Engineer: The target is a bacterial acetamidase, possibly just one domain of it: MQARSDAKGYFVHTALGPDLMTNAKNAVRGVIDWLVREKDLSREDAYVLCSLAVDLKISQIVDAPNWGVSAYLALSVFTK

The starting binder is a nanobody, numbered sequentially along its chain: EVQLVESGGGLVQAGGSLRLSCVASGIGSLSGVMAWYRQPPGNERDWVATILNEKTEYADSVKGRFTVSRDNAKNTLYLQMNSLEPEDTATYYCWDFVRKIWGQGTLVTVSS

In silico complex, binder last:
Amino acid sequence: MQARSDAKGYFVHTALGPDLMTNAKNAVRGVIDWLVREKDLSREDAYVLCSLAVDLKISQIVDAPNWGVSAYLALSVFTK
Amino acid sequence: EVQLVESGGGLVQAGGSLRLSCVASGIGSLSGVMAWYRQPPGNERDWVATILNEKTEYADSVKGRFTVSRDNAKNTLYLQMNSLEPEDTATYYCWDFVRKIWGQGTLVTVSS
Repeated sequence: MQARSDAKGYFVHTALGPDLMTNAKNAVRGVIDWLVREKDLSREDAYVLCSLAVDLKISQIVDAPNWGVSAYLALSVFTK
Repeated sequence: EVQLVESGGGLVQAGGSLRLSCVASGIGSLSGVMAWYRQPPGNERDWVATILNEKTEYADSVKGRFTVSRDNAKNTLYLQMNSLEPEDTATYYCWDFVRKIWGQGTLVTVSS
């Protein structure tokens, strides 16, 4: 599992594994966990923010079973 | 510094409509992510709707009946409530995700 804050304005969390739907869910869960931990949001608020603001990308497609899904959250949602 | 003030609440008959306003005062503007919550009498505060720029999400119980919107020039967040039901009776609060501040609330009472 990889998680990182992108210096170019995104927080990105990537999930790898054999099931694409599971990877998508885990990628978003990683962003939710980060929002709760680092931005002091309730899990409900973090979930709603992700539904509005997270972009999912298939970031690695290799021979099964190693697929990657990355969840992107723009850090600009917290400026202003 | 920044305060949120809700208005527009009142008594309305079931099936009716109300528009709530939440105005940011002081120095600054509404945050990019704003929400409405409500607290029914004797119950916990429940999420109603969230807006990020033009994108919106709604609780299932209000979807299709309520619309959240914003006017950045007036530093105002709106909640248009249509087809009101007695279960919508609550104090409605606006919530600023970034500043972590609540408004003081506006009471909506829906009579049958």

Analyst: Everything said here about structures and binding comes from computational prediction, not measurement.

Engineer: The first trial is S29R/K55P. The binder's S29, in CDR1, grazes target K80, while K55, in CDR2, rests against target L52 and hydrogen-bonds to its backbone. How does binding shift, if at all?

Analyst: Predicted binding shifts sharply downward, and no reliable pose emerges. Proline cannot make lysine's hydrogen bond and may distort the loop, though S29R could also contribute. The starting design remains the running best.

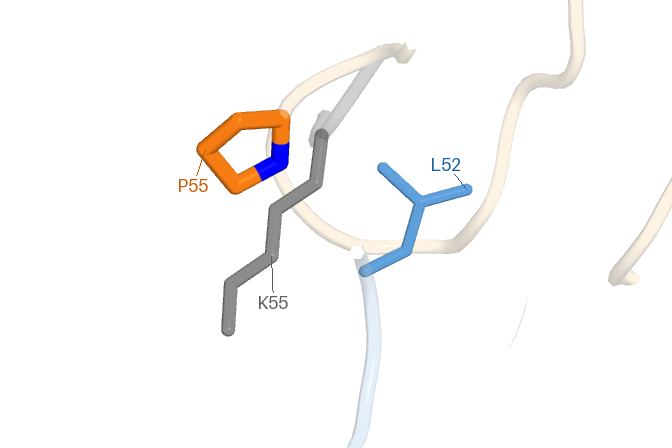
K55P beside target L52, overlaid on the earlier pose, with the old side chain gray, the new one orange and the target blue. Each close-up shows one of several predicted models, with close polar atoms joined by dashes; the description keeps to bonds found in a majority of the models.

Engineer: The binder's V98, in CDR3, sits against target F78. Does V98M retain less affinity than the running best?

Analyst: Yes, far less is predicted, with no dependable placement on the target. This spot may suit a compact, branched side chain better than a long, flexible one. Valine stays.

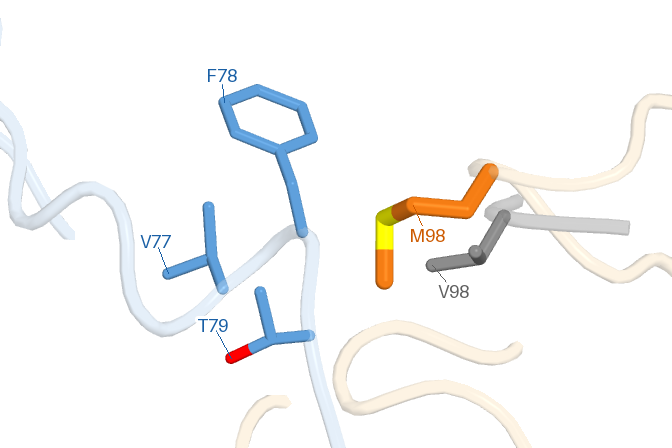
V98M with target V77, F78 and T79.

Engineer: The binder's E57, in CDR2, leans on target L52. Is E57K an upgrade?

Analyst: Yes, a predicted upgrade, and the new running best. The lysine lies along target V48, S51 and L52, and binder V98 gains contact with target K80. Shedding a negative charge may help on a helix bearing the target's acidic E44 and D45, as may the wider contact.

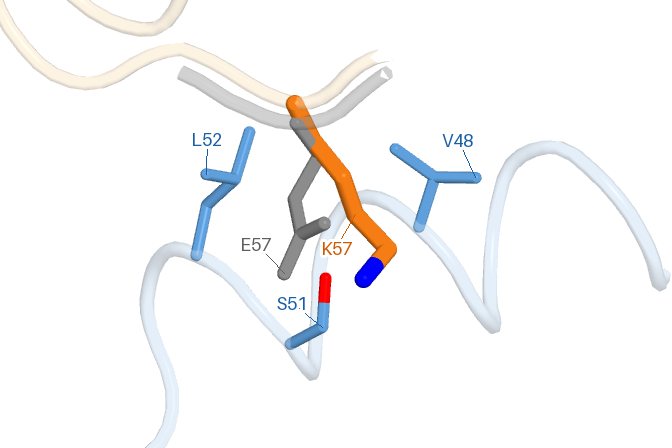
E57K with target V48, S51 and L52.

Engineer: In V33A/V98K, the binder's V33, in CDR1, starts out against target L49, and V98 against target F78 and K80. Is this a better binder than the running best?

Analyst: No, it is predicted to be much poorer and finds no convincing pose. Alanine may leave a gap at target L49, and lysine brings like charge toward target K80. Either could be responsible, and neither is kept.

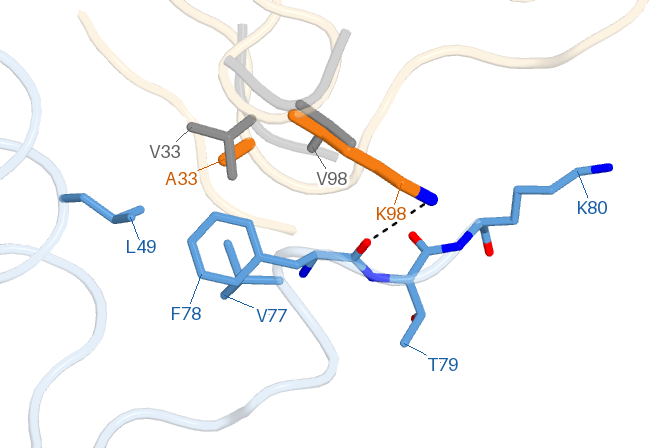
V98K and V33A with target L49, V77, F78, T79 and K80.

Engineer: Take K57E/F97Y. The binder's K57 touches target V48, S51 and L52, and F97, in CDR3, touches target L41 and D45. Where does it stand relative to the running best?

Analyst: Far behind in the predictions, without a trustworthy pose. Restoring E57 makes this simply the starting design plus F97Y, so the lost pose points to tyrosine. Its hydroxyl may crowd the site or be buried without a partner. Both mutations are dropped.

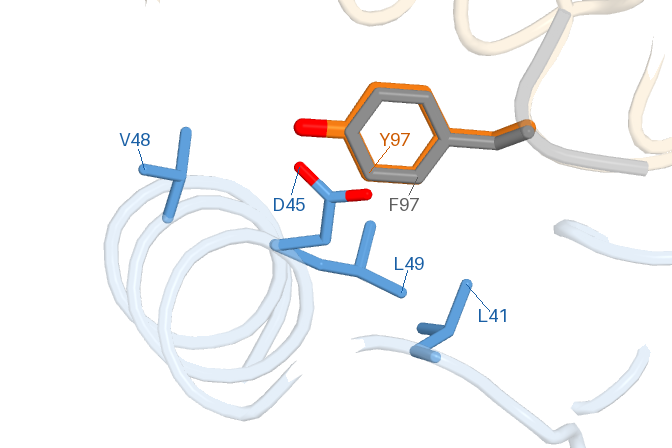
F97Y with target L41, D45, V48 and L49.

Engineer: The binder's L52, in CDR2, nestles against the target's L52, A53 and V77, and its R99, in CDR3, lies against target K80. Is L52M/R99I bad news for binding?

Analyst: Yes, predicted binding suffers badly, and no clear pose remains. Methionine may fit the nonpolar patch less neatly, or isoleucine may lack arginine's reach. The running best is unchanged.

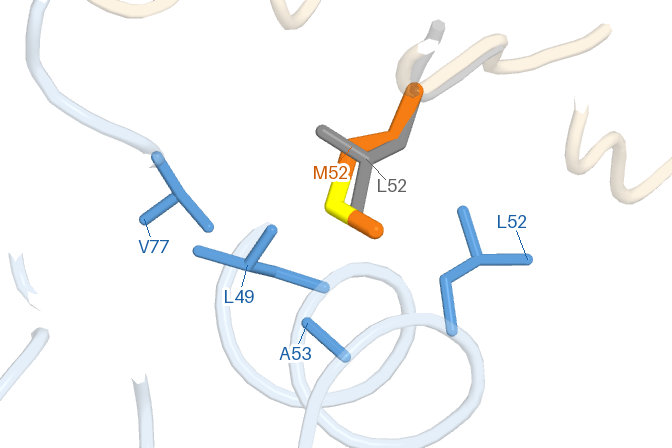
L52M with target L49, L52, A53 and V77.

Engineer: K57F/R99S replaces the binder's lysine at target V48, S51 and L52, and its arginine at target K80. Which way does binding shift?

Analyst: Steeply downward, by prediction, with the placement left uncertain. A rigid ring may be too bulky against the helix, and serine may be too short to reach target K80. The effects cannot be separated, and both are discarded.

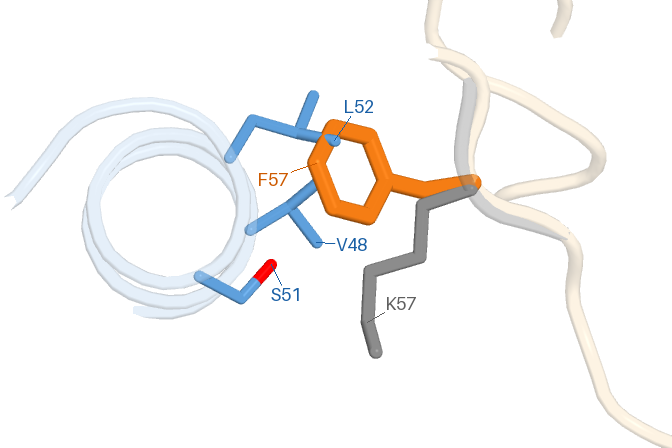
K57F overlaid on the earlier pose, with target V48, S51 and L52.

Engineer: With N53F/F97L, the binder's N53, in CDR2, has no lasting target contact, and F97 rests on target L41 and D45. Does the variant retain less affinity?

Analyst: No, it is predicted to hold much more and becomes the running best. F53 reaches target V77, while L97 touches only target D45, and binder V33 loosens from target L49. The new ring may cover exposed nonpolar surface, or the smaller leucine may let CDR3 seat more comfortably. Neither can take sole credit.

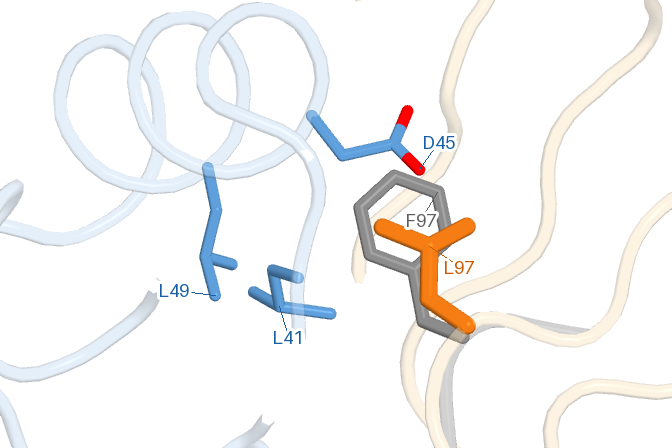
F97L with target L41, D45 and L49.

Engineer: The binder's G32, in CDR1, shares a backbone-to-backbone hydrogen bond with target T79, and K57 still spans target V48, S51 and L52. Is G32A/K57A an upgrade?

Analyst: Yes, the models favor it, and both mutations carry forward. A32 keeps the hydrogen bond and adds packing against target T79. A57 touches only target L52, which binder K55 now also presses against. Alanine may steady CDR1 by replacing a flexible glycine, though that mutation isn't isolated. Lysine's charge and reach at position 57 appear dispensable here.

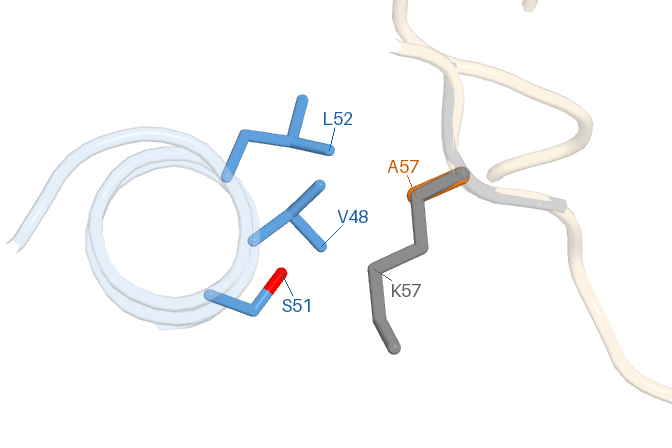
K57A with target V48, S51 and L52.

Engineer: L52R changes the binder's leucine that meets target L52, A53 and V77. Is that a better binder than the running best?

Analyst: No, a far poorer one by prediction, with no credible pose. Those three target side chains are nonpolar, so arginine probably brings a large charged group where nothing can compensate for it. Leucine stays.

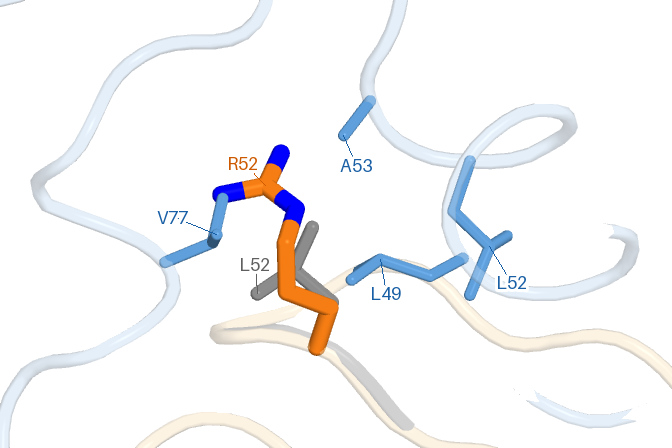
L52R overlaid on the earlier pose, with target L49, L52, A53 and V77.

Engineer: In S29F/R99K, the binder's S29 only brushes target K80, while R99 rests against it. Where does this variant stand?

Analyst: Behind the running best, as modelled, so it is set aside. Neither new side chain holds a target contact, and binder A32 loses both its hydrogen bond and its packing with target T79. Keeping a positive charge at 99 does not preserve the contact, so arginine's shape may matter, though F29 could be disturbing CDR1.

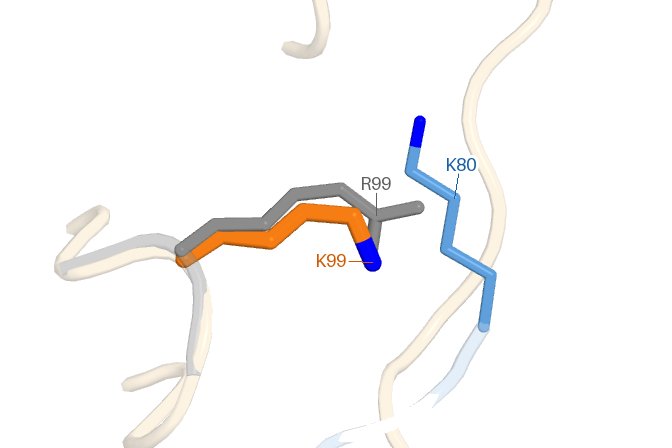
R99K with target K80.

Engineer: The binder's T56, in CDR2, skims target L52, and V98 contacts target F78 and K80. Is T56Y/V98L bad news?

Analyst: Yes, computed binding suffers, and neither is adopted. Y56 still only skims target L52, and L98 meets the same partners as valine, so the contacts don't explain the decline.

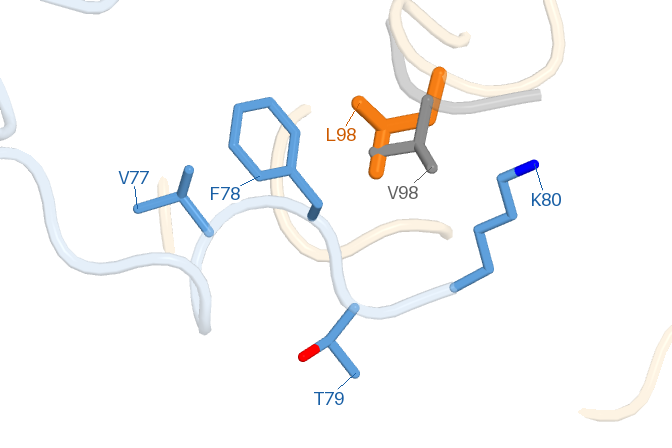
V98L with target V77, F78, T79 and K80.

Engineer: The binder's V33 now lightly touches target L49 and V77, and R99 still meets target K80. How does binding shift with V33H/R99A?

Analyst: The prediction shifts a long way downward. H33 packs against target L49, but A99 has no stable contact. Binder A32 loses its hold on target T79, and binder L52 loses target A53. Histidine may wedge the surfaces apart, or removing arginine may release the target's tail. The running best stands.

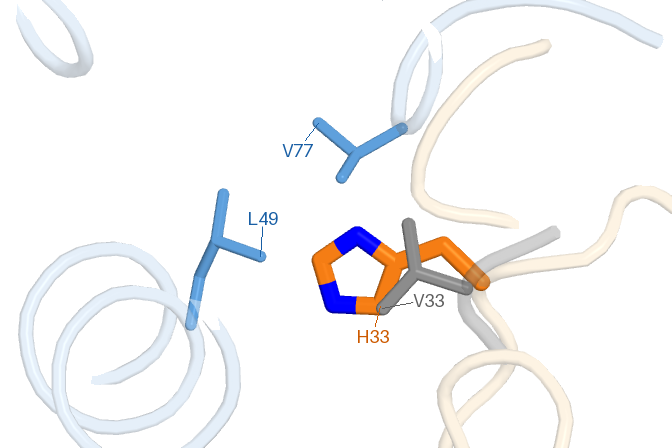
V33H with target L49 and V77.

Engineer: L52V/W95V alters the binder's leucine at target L52, A53 and V77, and W95, at the base of CDR3, which hydrogen-bonds to target D45. Does it retain less affinity?

Analyst: Yes, less is expected, so it isn't kept. V52 touches target L49 and L52 but misses A53 and V77, and V95 makes no lasting contact. Binder F53 regains a contact with target V77 that had lapsed, while binder A32 lets go of target T79. Shorter reach and the missing hydrogen bond are both plausible causes.

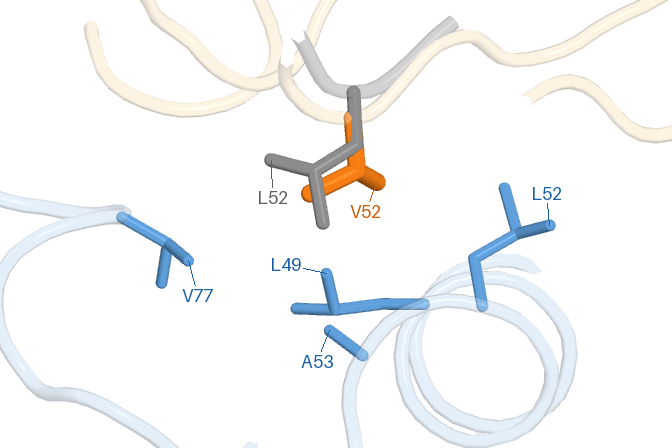
L52V with target L49, L52, A53 and V77.

Engineer: The binder's L97 lies against target D45. Is L97R an upgrade?

Analyst: No, a severe predicted downgrade, with no settled pose. A salt bridge might seem possible, but target D45 already takes hydrogen bonds from the binder's Y37 and W95. Arginine may crowd that arrangement and sit poorly near the target's nonpolar L41. Leucine remains.

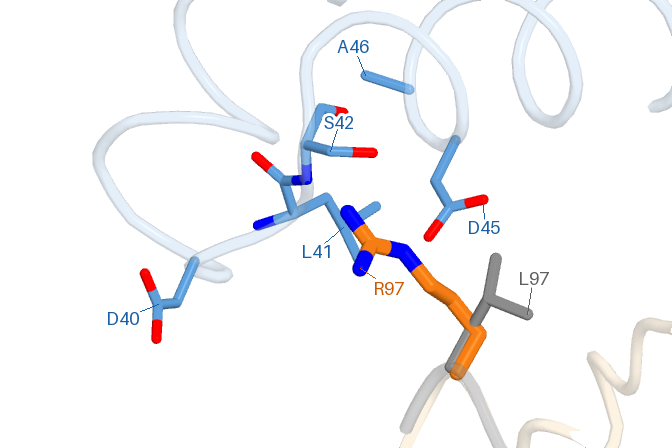
L97R overlaid on the earlier pose, with target D40, L41, S42, D45 and A46.

Engineer: L97S replaces that same binder leucine beside target D45. Is it a better binder than the running best?

Analyst: No, the models make it far poorer and cannot place it reliably. Serine probably leaves a gap and offers too little nonpolar surface. Together with tyrosine and arginine, it suggests that this position dislikes polar groups. L97 is retained.

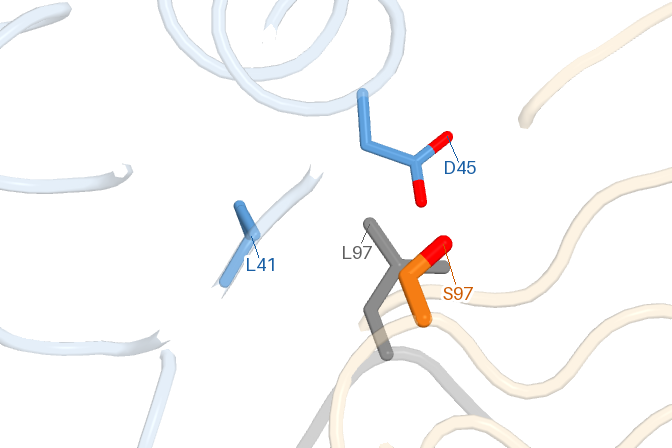
L97S with target L41 and D45.

Engineer: Which design is best overall?

Analyst: The one carrying G32A/N53F/E57A/F97L, predicted to bind far better than the start, with a confidently modelled interface: EVQLVESGGGLVQAGGSLRLSCVASGIGSLSAVMAWYRQPPGNERDWVATILFEKTAYADSVKGRFTVSRDNAKNTLYLQMNSLEPEDTATYYCWDLVRKIWGQGTLVTVSS

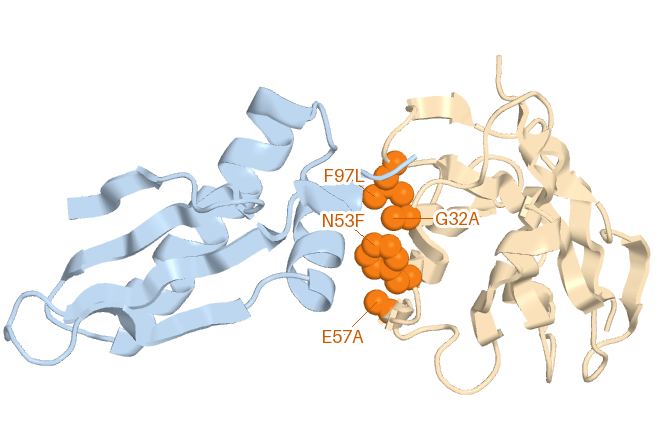
The whole final complex, with the target pale blue, the binder pale orange and side chains that differ from the start as orange spheres.

Engineer: What does this target want from a binder?

Analyst: The predictions favor nonpolar cover for its helix, with hydrogen bonds at the margins. The binder's framework W47 packs on target E44 and V48, T50 on target V48 and L52, and L52 on target L52, A53 and V77. Leucine is the preferred side chain at binder position 52, and alanine suffices at 57. Binder Y37 and W95 donate hydrogen bonds to target D45, with a nonpolar, medium-sized L97 alongside. Binder K55 bonds to the backbone of target L52, and K100 to that of target K39 and D40.

At the target's tail, the models favor binder A32 against T79, compact V98 against F78 and K80, and R99 against K80. F53 arrives with a large predicted gain, but its own contribution is uncertain.

The predictions argue against arginine at binder position 52, polar or charged groups at 97, longer side chains at 98 and a return to glutamate at 57. Every variant that replaces V33 or R99 or loses the hydrogen bond to target T79 is also predicted to bind worse, although each carries two mutations, which makes those lessons less certain.